# Fitting a minibinder to a TlpA family reductase

A tryptophan sits on a loop of the target, a TlpA family protein disulfide reductase from Bacillales. Around it, loops and helices form the site where a 68-residue minibinder is modelled to dock. Nothing here is measured: all structures and outcomes are computed predictions.

The target sequence: MTACGSNTNDKTSKYGFEKTDIQGETIGLSEEKPTLIYFMAAWCPTCVGGEKVFAELHKQYGDKVQLITVDIDPSVDTKEQLKKFQQKYGGNWPHVIDENQEMAKKFQVKQLEEVSLINLKGEQVFRGVNPSLEELQEALANEGVTR

The starting binder sequence: GRNFSRREKRYFRRLKFFFRRKYRRTGLLRFLHLARFFRLLEFGELDQVDDDFDYDEFFEFMRRNFLQ

Computed backbone of the complex, before any changes:
């Protein structure tokens, strides 16, 4: 018998991943709630808006959604730069440096400011560039998540 | 909001083209986004930039890290 059964967060699944965030905590897709992932770079001036949208989602939804901010330009941004970005614009949710660019590849990120919503089945049910708060609220509602 | 002079906007236009060329040569997303940002600054389209963004800190960071 091989390793225990795959779930939606298995690294071999389409959107499953395991990363250590800048606080040292292991993170990946949740089995209990959908995951919103913001792909950005701490140096990028236009990435501030999406982080603030996530801060507002955090306030409105609390534990009903897992938020993750992912820095996809690791050759420029350090943990310290991403920590400063989080402290200035974000809030208390995982922030990750994509050091091997695994997540950028897996999610086929084509530009900064992309947001993906992954449901409990491990499916990408929303993808947008710099989506508004309203667009993300609608995407969450389509998955049965209300504030 | 910040209001940039005509001279500053001409400089942003040059940086826009500089980073477009770097993007064409490398394929690196950072240069695509730098070019797009300097286009915003060239045309004064600052509503997409956070009100408390520190432009001077960014320009110094950019010079050190992206213009080498």
């Amino acid at each position: 018998m091989t390793a225990c059964g795959s779930n939606t967060n298995d690294k071999t699944s389409k959107y499953g991943f395991e990363k250590t965030d800048i606080q040292g905590e292991t993170i990946g897709l949740s089995e209990e709630k959908p995951t919103l992932i913001y792909f950005m770079a701490a140096w990028c001036p236009t990435c501030v808006g999406g982080e603030k949208v996530f801060a507002e989602l955090h306030k409105q939804y609390g534990d009903k959604v897992q938020l993750i901010t992912v820095d996809i330009d690791p050759s420029v941004d350090t943990k310290e730069q991403l920590k400063k970005f989080q402290q200035k614009y974000g809030g208390n949710w995982p922030h990750v440096i994509d050091e091997n660019q695994e997540m950028a590849k897996k999610f086929q990120v084509k530009q900064l400011e992309e947001v993906s919503l992954i449901n409990l089945k491990g499916e990408q049910v929303f993808r947008g560039v710099n989506p508004s708060l309203e667009e993300l609220q609608e995407a969450l509602a389509n998955e049965g998540v209300t504030r | 909001g910040r209001n940039f002079s005509r001279r500053e906007k001409r400089y942003f236009r040059r940086l826009k083209f500089f980073f477009r060329r770097k993007y064409r040569r490398t394929g690196l997303l950072r240069f695509l986004h730098l070019a797009r940002f300097f286009r915003l600054l060239e045309f004064g389209e600052l509503d997409q930039v956070d009100d408390d963004f520190d432009y001077d800190e960014f320009f110094e960071f950019m010079r050190r890290n992206f213009l080498q």

The binder meets this tryptophan, Trp43, and its surroundings with its second helix, its third helix and the loop between them. Each mutant makes one replacement in the current lead, which is initially the starting design.

## The second helix

Binder His33 rests against target Gln111 and Leu112 and hydrogen bonds to the Leu112 backbone. What is the predicted effect of His33 to Leu on binding? Strongly negative. The mutant cannot be placed reliably on the target, so its contacts are unknown. A branched hydrocarbon may be a poor substitute for a flat, polar ring beside exposed backbone.

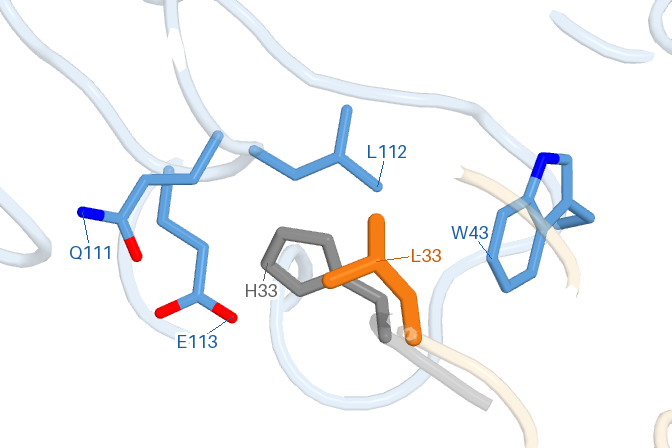
His33 to Leu, with the old side chain gray, the new one orange, and target Trp43, Gln111, Leu112 and Glu113 blue. In every panel, a dashed line is a polar contact in that particular model; the text follows the consensus of the predictions, so the two can differ.

One turn along, binder Phe37 lies against target Pro45. How does the Phe37 to Pro mutant fare compared with the current lead? It is predicted to fare far worse, and no dependable pose emerges. Proline removes the aromatic ring and lacks the backbone NH that a helix uses for hydrogen bonding, so it probably disturbs both contact and helix.

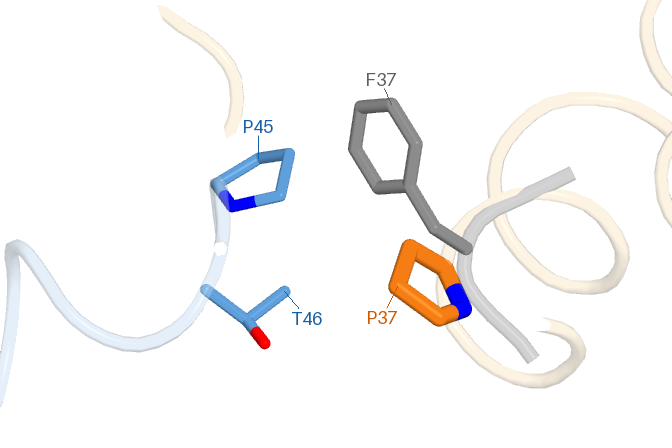
Phe37 to Pro, with the mutant laid onto the earlier design's pose, beside target Pro45 and Thr46.

## The third helix

Binder Phe58 also touches target Pro45. Does the Phe58 to Tyr mutant outperform the current lead at binding? No, it is predicted to underperform by a wide margin. Tyrosine still meets Pro45, but binder Phe61 loses touch with target Val76. Making room for the added hydroxyl may shift the helix.

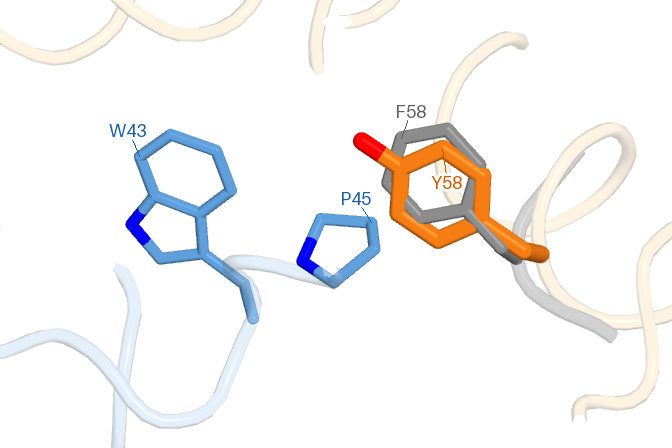
Phe58 to Tyr, beside target Trp43 and Pro45.

What does Phe58 to Leu, which offers target Pro45 a smaller side chain, do to binding? It greatly impairs predicted binding. Leucine keeps the Pro45 contact, while binder Phe66 parts from target Trp43. The binder's loop gains a backbone hydrogen bond from Asp52 to target Lys88 and a contact from Phe53 to target Val48, but these apparently cannot make up for the broad face of the missing ring.

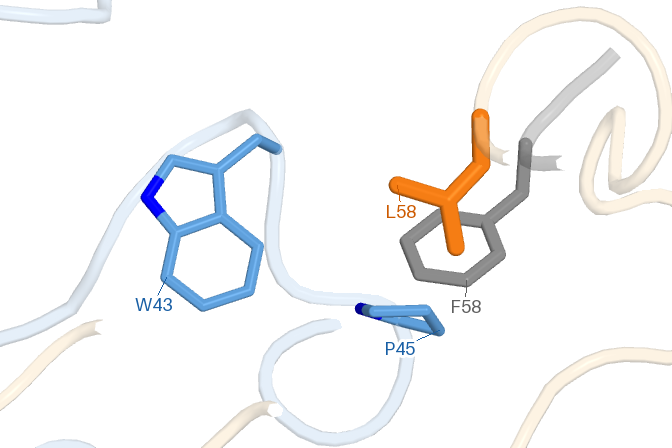
Phe58 to Leu, beside target Trp43 and Pro45.

Binder Phe61 nestles against target Trp43 and Val76. Would the Phe61 to Asn mutant outcompete the current lead for the target? No, it would be expected to lose. Asparagine only grazes target Trp43 and Gln81, although binder Phe53 picks up target Val48. A short, polar amide probably covers this hydrophobic patch less well than a phenyl ring.

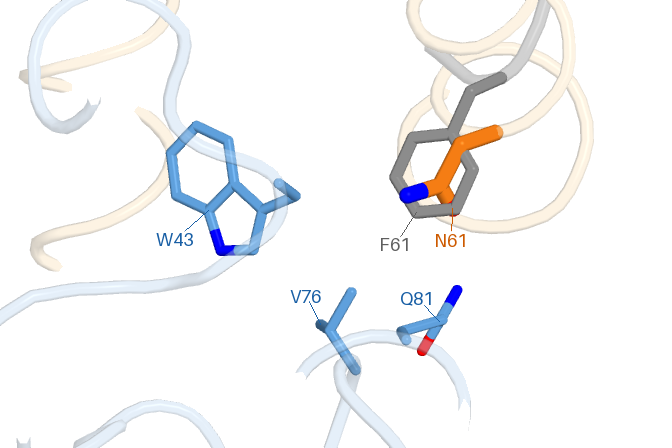
Phe61 to Asn, with target Trp43, Val76 and Gln81.

## The second helix against target Gln111 and Pro45

Binder Arg36 hydrogen bonds to target Gln111. What is the predicted effect of Arg36 to Ile on binding? Neutral, so the lead keeps its arginine. Isoleucine merely brushes Gln111. Binder His33 gives up its Gln111 contact and its hydrogen bond to target Leu112 while gaining target Trp43 and Cys44, and binder Arg30 settles against target Asp73. Either the lost bonds matter little or the new packing offsets them.

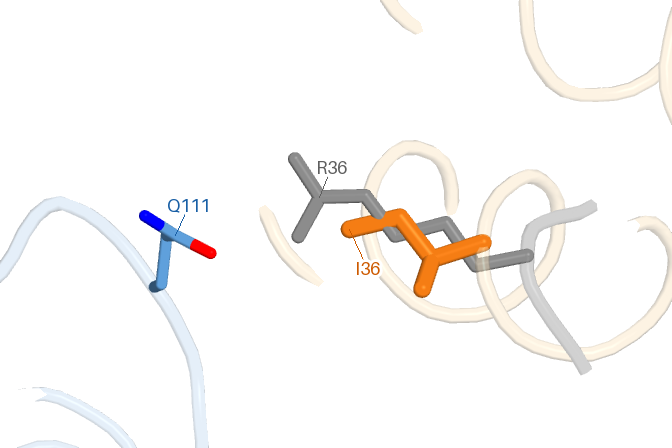
Arg36 to Ile, beside target Gln111.

Phe37 to Met replaces the binder's ring on target Pro45 with a flexible hydrophobic chain. How does this mutant fare against the current lead? Far worse, by prediction. Methionine still reaches Pro45, so the contacts alone do not explain the drop. Aromatic faces stack well on proline rings, and methionine may be unable to reproduce that fit.

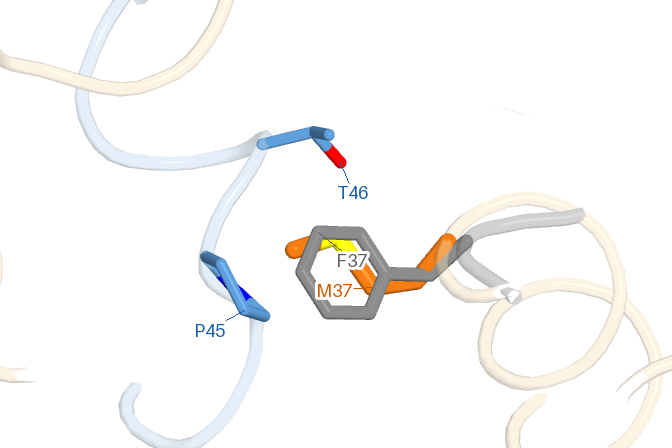
Phe37 to Met, beside target Pro45 and Thr46.

Phe37 to Tyr keeps the ring facing target Pro45 and adds a hydroxyl. Does this mutant outperform the current lead? No, its predicted binding falls far short. The Pro45 contact survives, binder Phe53 gains target Val48, and binder Asp54 forms a salt bridge with target Lys88, but binder Phe66 leaves target Trp43. The site may have no room for the hydroxyl without rearranging.

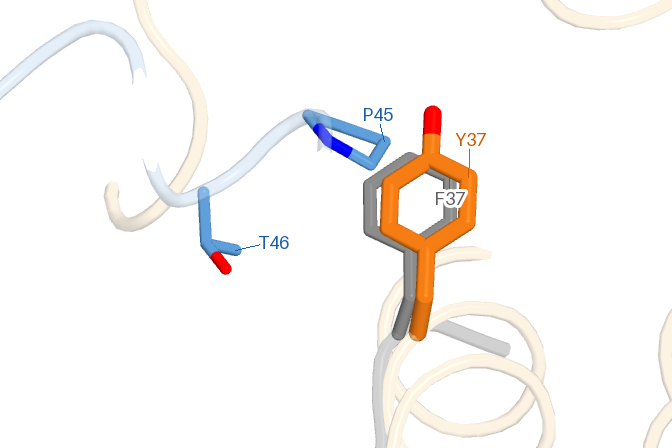
Phe37 to Tyr, beside target Pro45 and Thr46.

Binder Leu29 leans on target Lys110 and Gln111. What does Leu29 to Ile do to binding? It leaves predicted binding about unchanged, and leucine stays. Isoleucine touches target Gln111 and Leu112, trading one neighbour for another. The two isomers seem to offer this loop similarly useful surfaces.

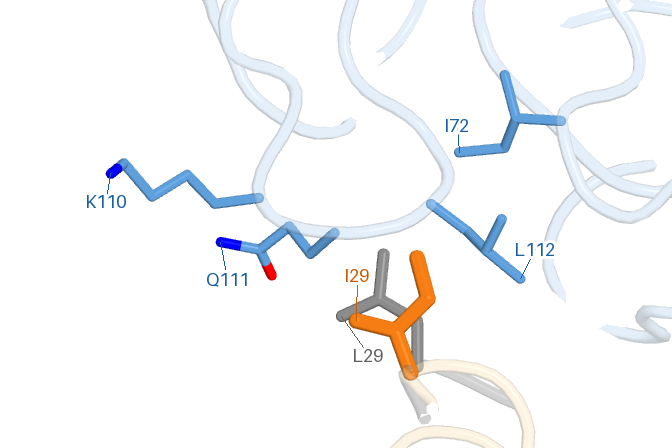
Leu29 to Ile, with target Ile72, Lys110, Gln111 and Leu112.

## The target helix from Pro45 to Lys52

In the binder's loop, Asp50 touches target Val48 and Lys52 and forms a salt bridge with the lysine. Would the Asp50 to Glu mutant outcompete the current lead? Yes, the prediction is that it would, and it becomes the current lead. Glutamate keeps these interactions and also reaches target Gly49. Its extra methylene probably lets it lie along the target helix while staying paired with Lys52.

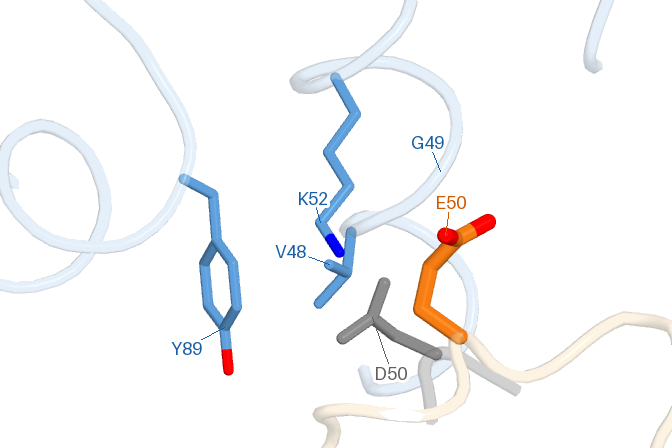
Asp50 to Glu, with target Val48, Gly49, Lys52 and Tyr89.

Phe58 to Met puts a flexible chain where the binder's ring meets target Pro45. What is the predicted effect on binding? Strongly negative. Methionine retains Pro45, but binder Glu50 loses target Gly49. A new backbone hydrogen bond from binder Asp52 to target Lys88 and a salt bridge from binder Glu57 to target Lys84 do not rescue it. Together with tyrosine and leucine, this suggests a need for phenylalanine's particular shape.

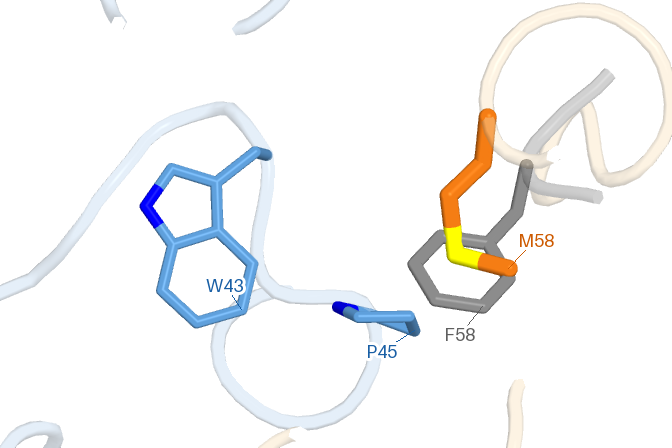
Phe58 to Met, beside target Trp43 and Pro45.

Binder Glu50 spans target Val48, Gly49 and Lys52, pairing with the lysine's charge. How does the Glu50 to Tyr mutant compare with the current lead? It is predicted to fare far worse. Tyrosine touches Val48 and Lys52, without the Gly49 contact or the salt bridge. Its bulky ring may sit awkwardly against this helix.

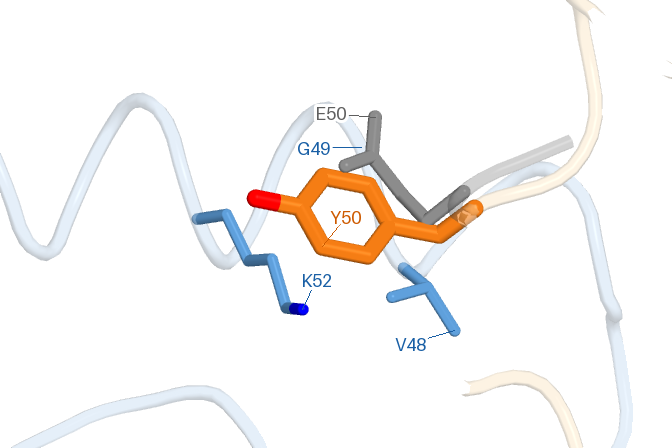
Glu50 to Tyr, with target Val48, Gly49 and Lys52.

Glu50 to Gln keeps the side chain's length but removes the charge that pairs with target Lys52. Does this mutant outperform the current lead? No, its modelled binding is far poorer. Glutamine touches target Val48 and Lys52 and hydrogen bonds to the lysine, but misses Gly49. Perhaps a long polar side chain repays the cost of being held here less well when it is neutral.

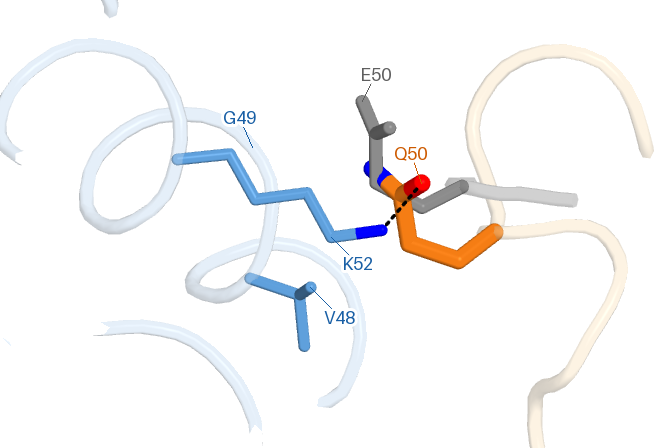
Glu50 to Gln, with target Val48, Gly49 and Lys52.

## The second helix around target Trp43

Binder Leu34 sits against target Trp43. What does Leu34 to Tyr do to binding? It severely impairs predicted binding. The mutant's position on the target is too uncertain to read contacts from. A likely cause is that the longer, rigid side chain crowds the tryptophan or the binder's own neighbouring residues.

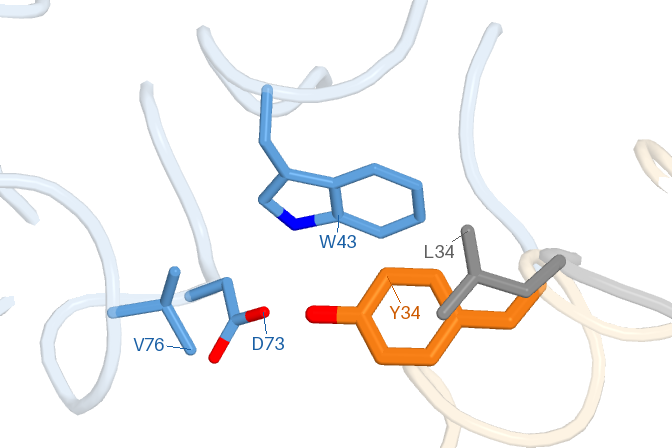
Leu34 to Tyr, with target Trp43, Asp73 and Val76.

Binder Phe38 makes no consistent contact with the target. Would the Phe38 to Met mutant outcompete the current lead? Yes, it is expected to, and Met38 joins Glu50 in the lead. Methionine has no regular target partner either, though binder Phe61 now touches target Gln81. The contacts give no direct explanation, and the benefit may come from repacking within the binder.

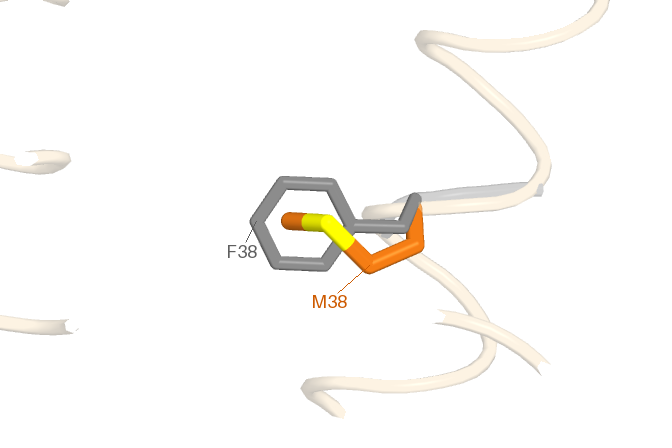
Phe38 to Met, with no target residue close enough to be drawn.

Binder Arg30 lies against target Trp43 and Val76, forms a salt bridge with Asp73 and hydrogen bonds to Ser75. What is the predicted effect of Arg30 to Ile on binding? Strongly negative. Isoleucine touches Trp43, Asp73 and Val76 but makes neither polar bond. Binder His33 gains target Trp43, while binder Glu50 loses target Gly49, binder Phe61 loses target Gln81, and binder Asp52 loses its salt bridge to target Lys52. Such scattered changes suggest that the arginine helps orient the whole binder.

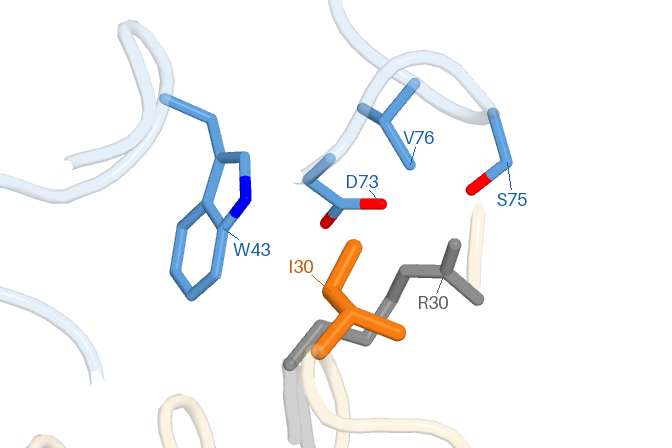
Arg30 to Ile, with target Trp43, Asp73, Ser75 and Val76.

## The binder's loop

In the current lead, binder Phe53 covers target Pro45 and Val48. How does the Phe53 to Val mutant fare by comparison? It is predicted to fare better, and Val53 is carried forward. Valine keeps only the Val48 contact, while binder Phe58 now reaches target Trp43. A smaller loop residue may let the third helix settle closer to the tryptophan.

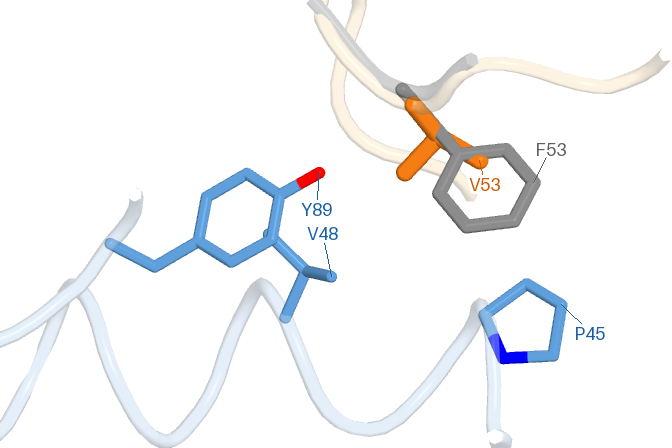
Phe53 to Val, with target Pro45, Val48 and Tyr89.

Glu50 to Ala trims away most of the binder side chain that touches target Val48 and Gly49 and pairs with Lys52. Does this mutant outperform the current lead? No, they are predicted to bind about alike, and Glu50 stays. Alanine still touches Val48 and Lys52, and binder Glu57 gains a salt bridge with target Lys84, which may compensate. The charge at position 50 thus looks dispensable, at least alongside Met38 and Val53, and tyrosine and glutamine may suffer mainly from poor fit.

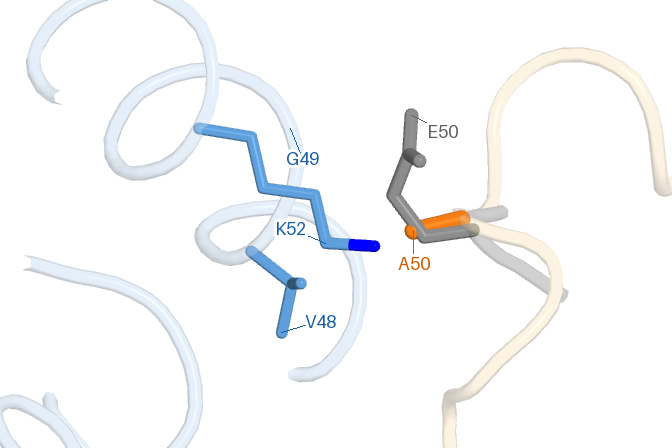
Glu50 to Ala, with target Val48, Gly49 and Lys52.

Binder Val49 only skims target Pro45 and Thr46. Would the Val49 to Tyr mutant outcompete the current lead? No, it is predicted to lose, so valine stays. Tyrosine takes over target Val48, Gly49 and Lys52, while binder Glu50 gives up its packing there and meets target Thr46. The ring seems to gain its contacts by displacing a better-suited neighbour.

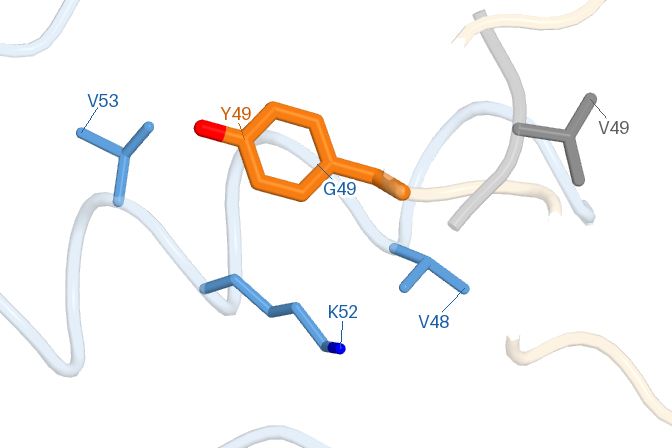
Val49 to Tyr, with the old binder laid onto the new pose, beside the target's Val48, Gly49, Lys52 and Val53.

## The whole interface

The best design overall carries Asp50 to Glu, Phe38 to Met and Phe53 to Val. It is predicted to bind far better than the starting design, and its interface is modelled with confidence.

Its sequence: GRNFSRREKRYFRRLKFFFRRKYRRTGLLRFLHLARFMRLLEFGELDQVEDDVDYDEFFEFMRRNFLQ

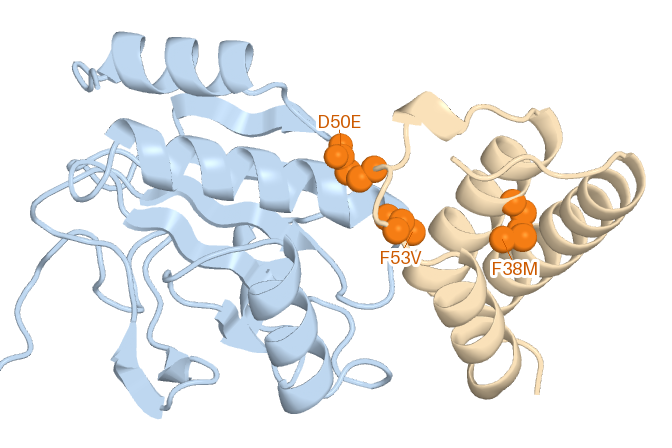
The final complex, with the target pale blue, the binder pale orange, and the side chains that differ from the start as orange spheres.

The predictions favor a closely fitted hydrophobic cover over target Trp43, Pro45 and Val76, supplied by binder Leu34, Phe37, Phe58 and Phe61, along with the untested Phe66. At positions 37 and 58 they prefer phenylalanine even to tyrosine or methionine. Beside this cover, they favor binder Arg30, which combines packing with polar bonds to target Asp73 and Ser75, and the polar ring of binder His33 near target Leu112. Binder positions 29 and 36 are more forgiving, each accepting isoleucine.

In the binder's loop, the predictions favor glutamate at position 50, with alanine comparable in the final setting, and compact valines at 49 and 53. They also prefer methionine to phenylalanine at 38, away from direct contact. They argue against proline at 37, tyrosine at 34, 49 or 50, neutral amides at 50 or 61, and branched hydrocarbons at 30 or 33. Extra polar contacts at the rim are not predicted to make up for a poorer fit around the target's tryptophan and proline.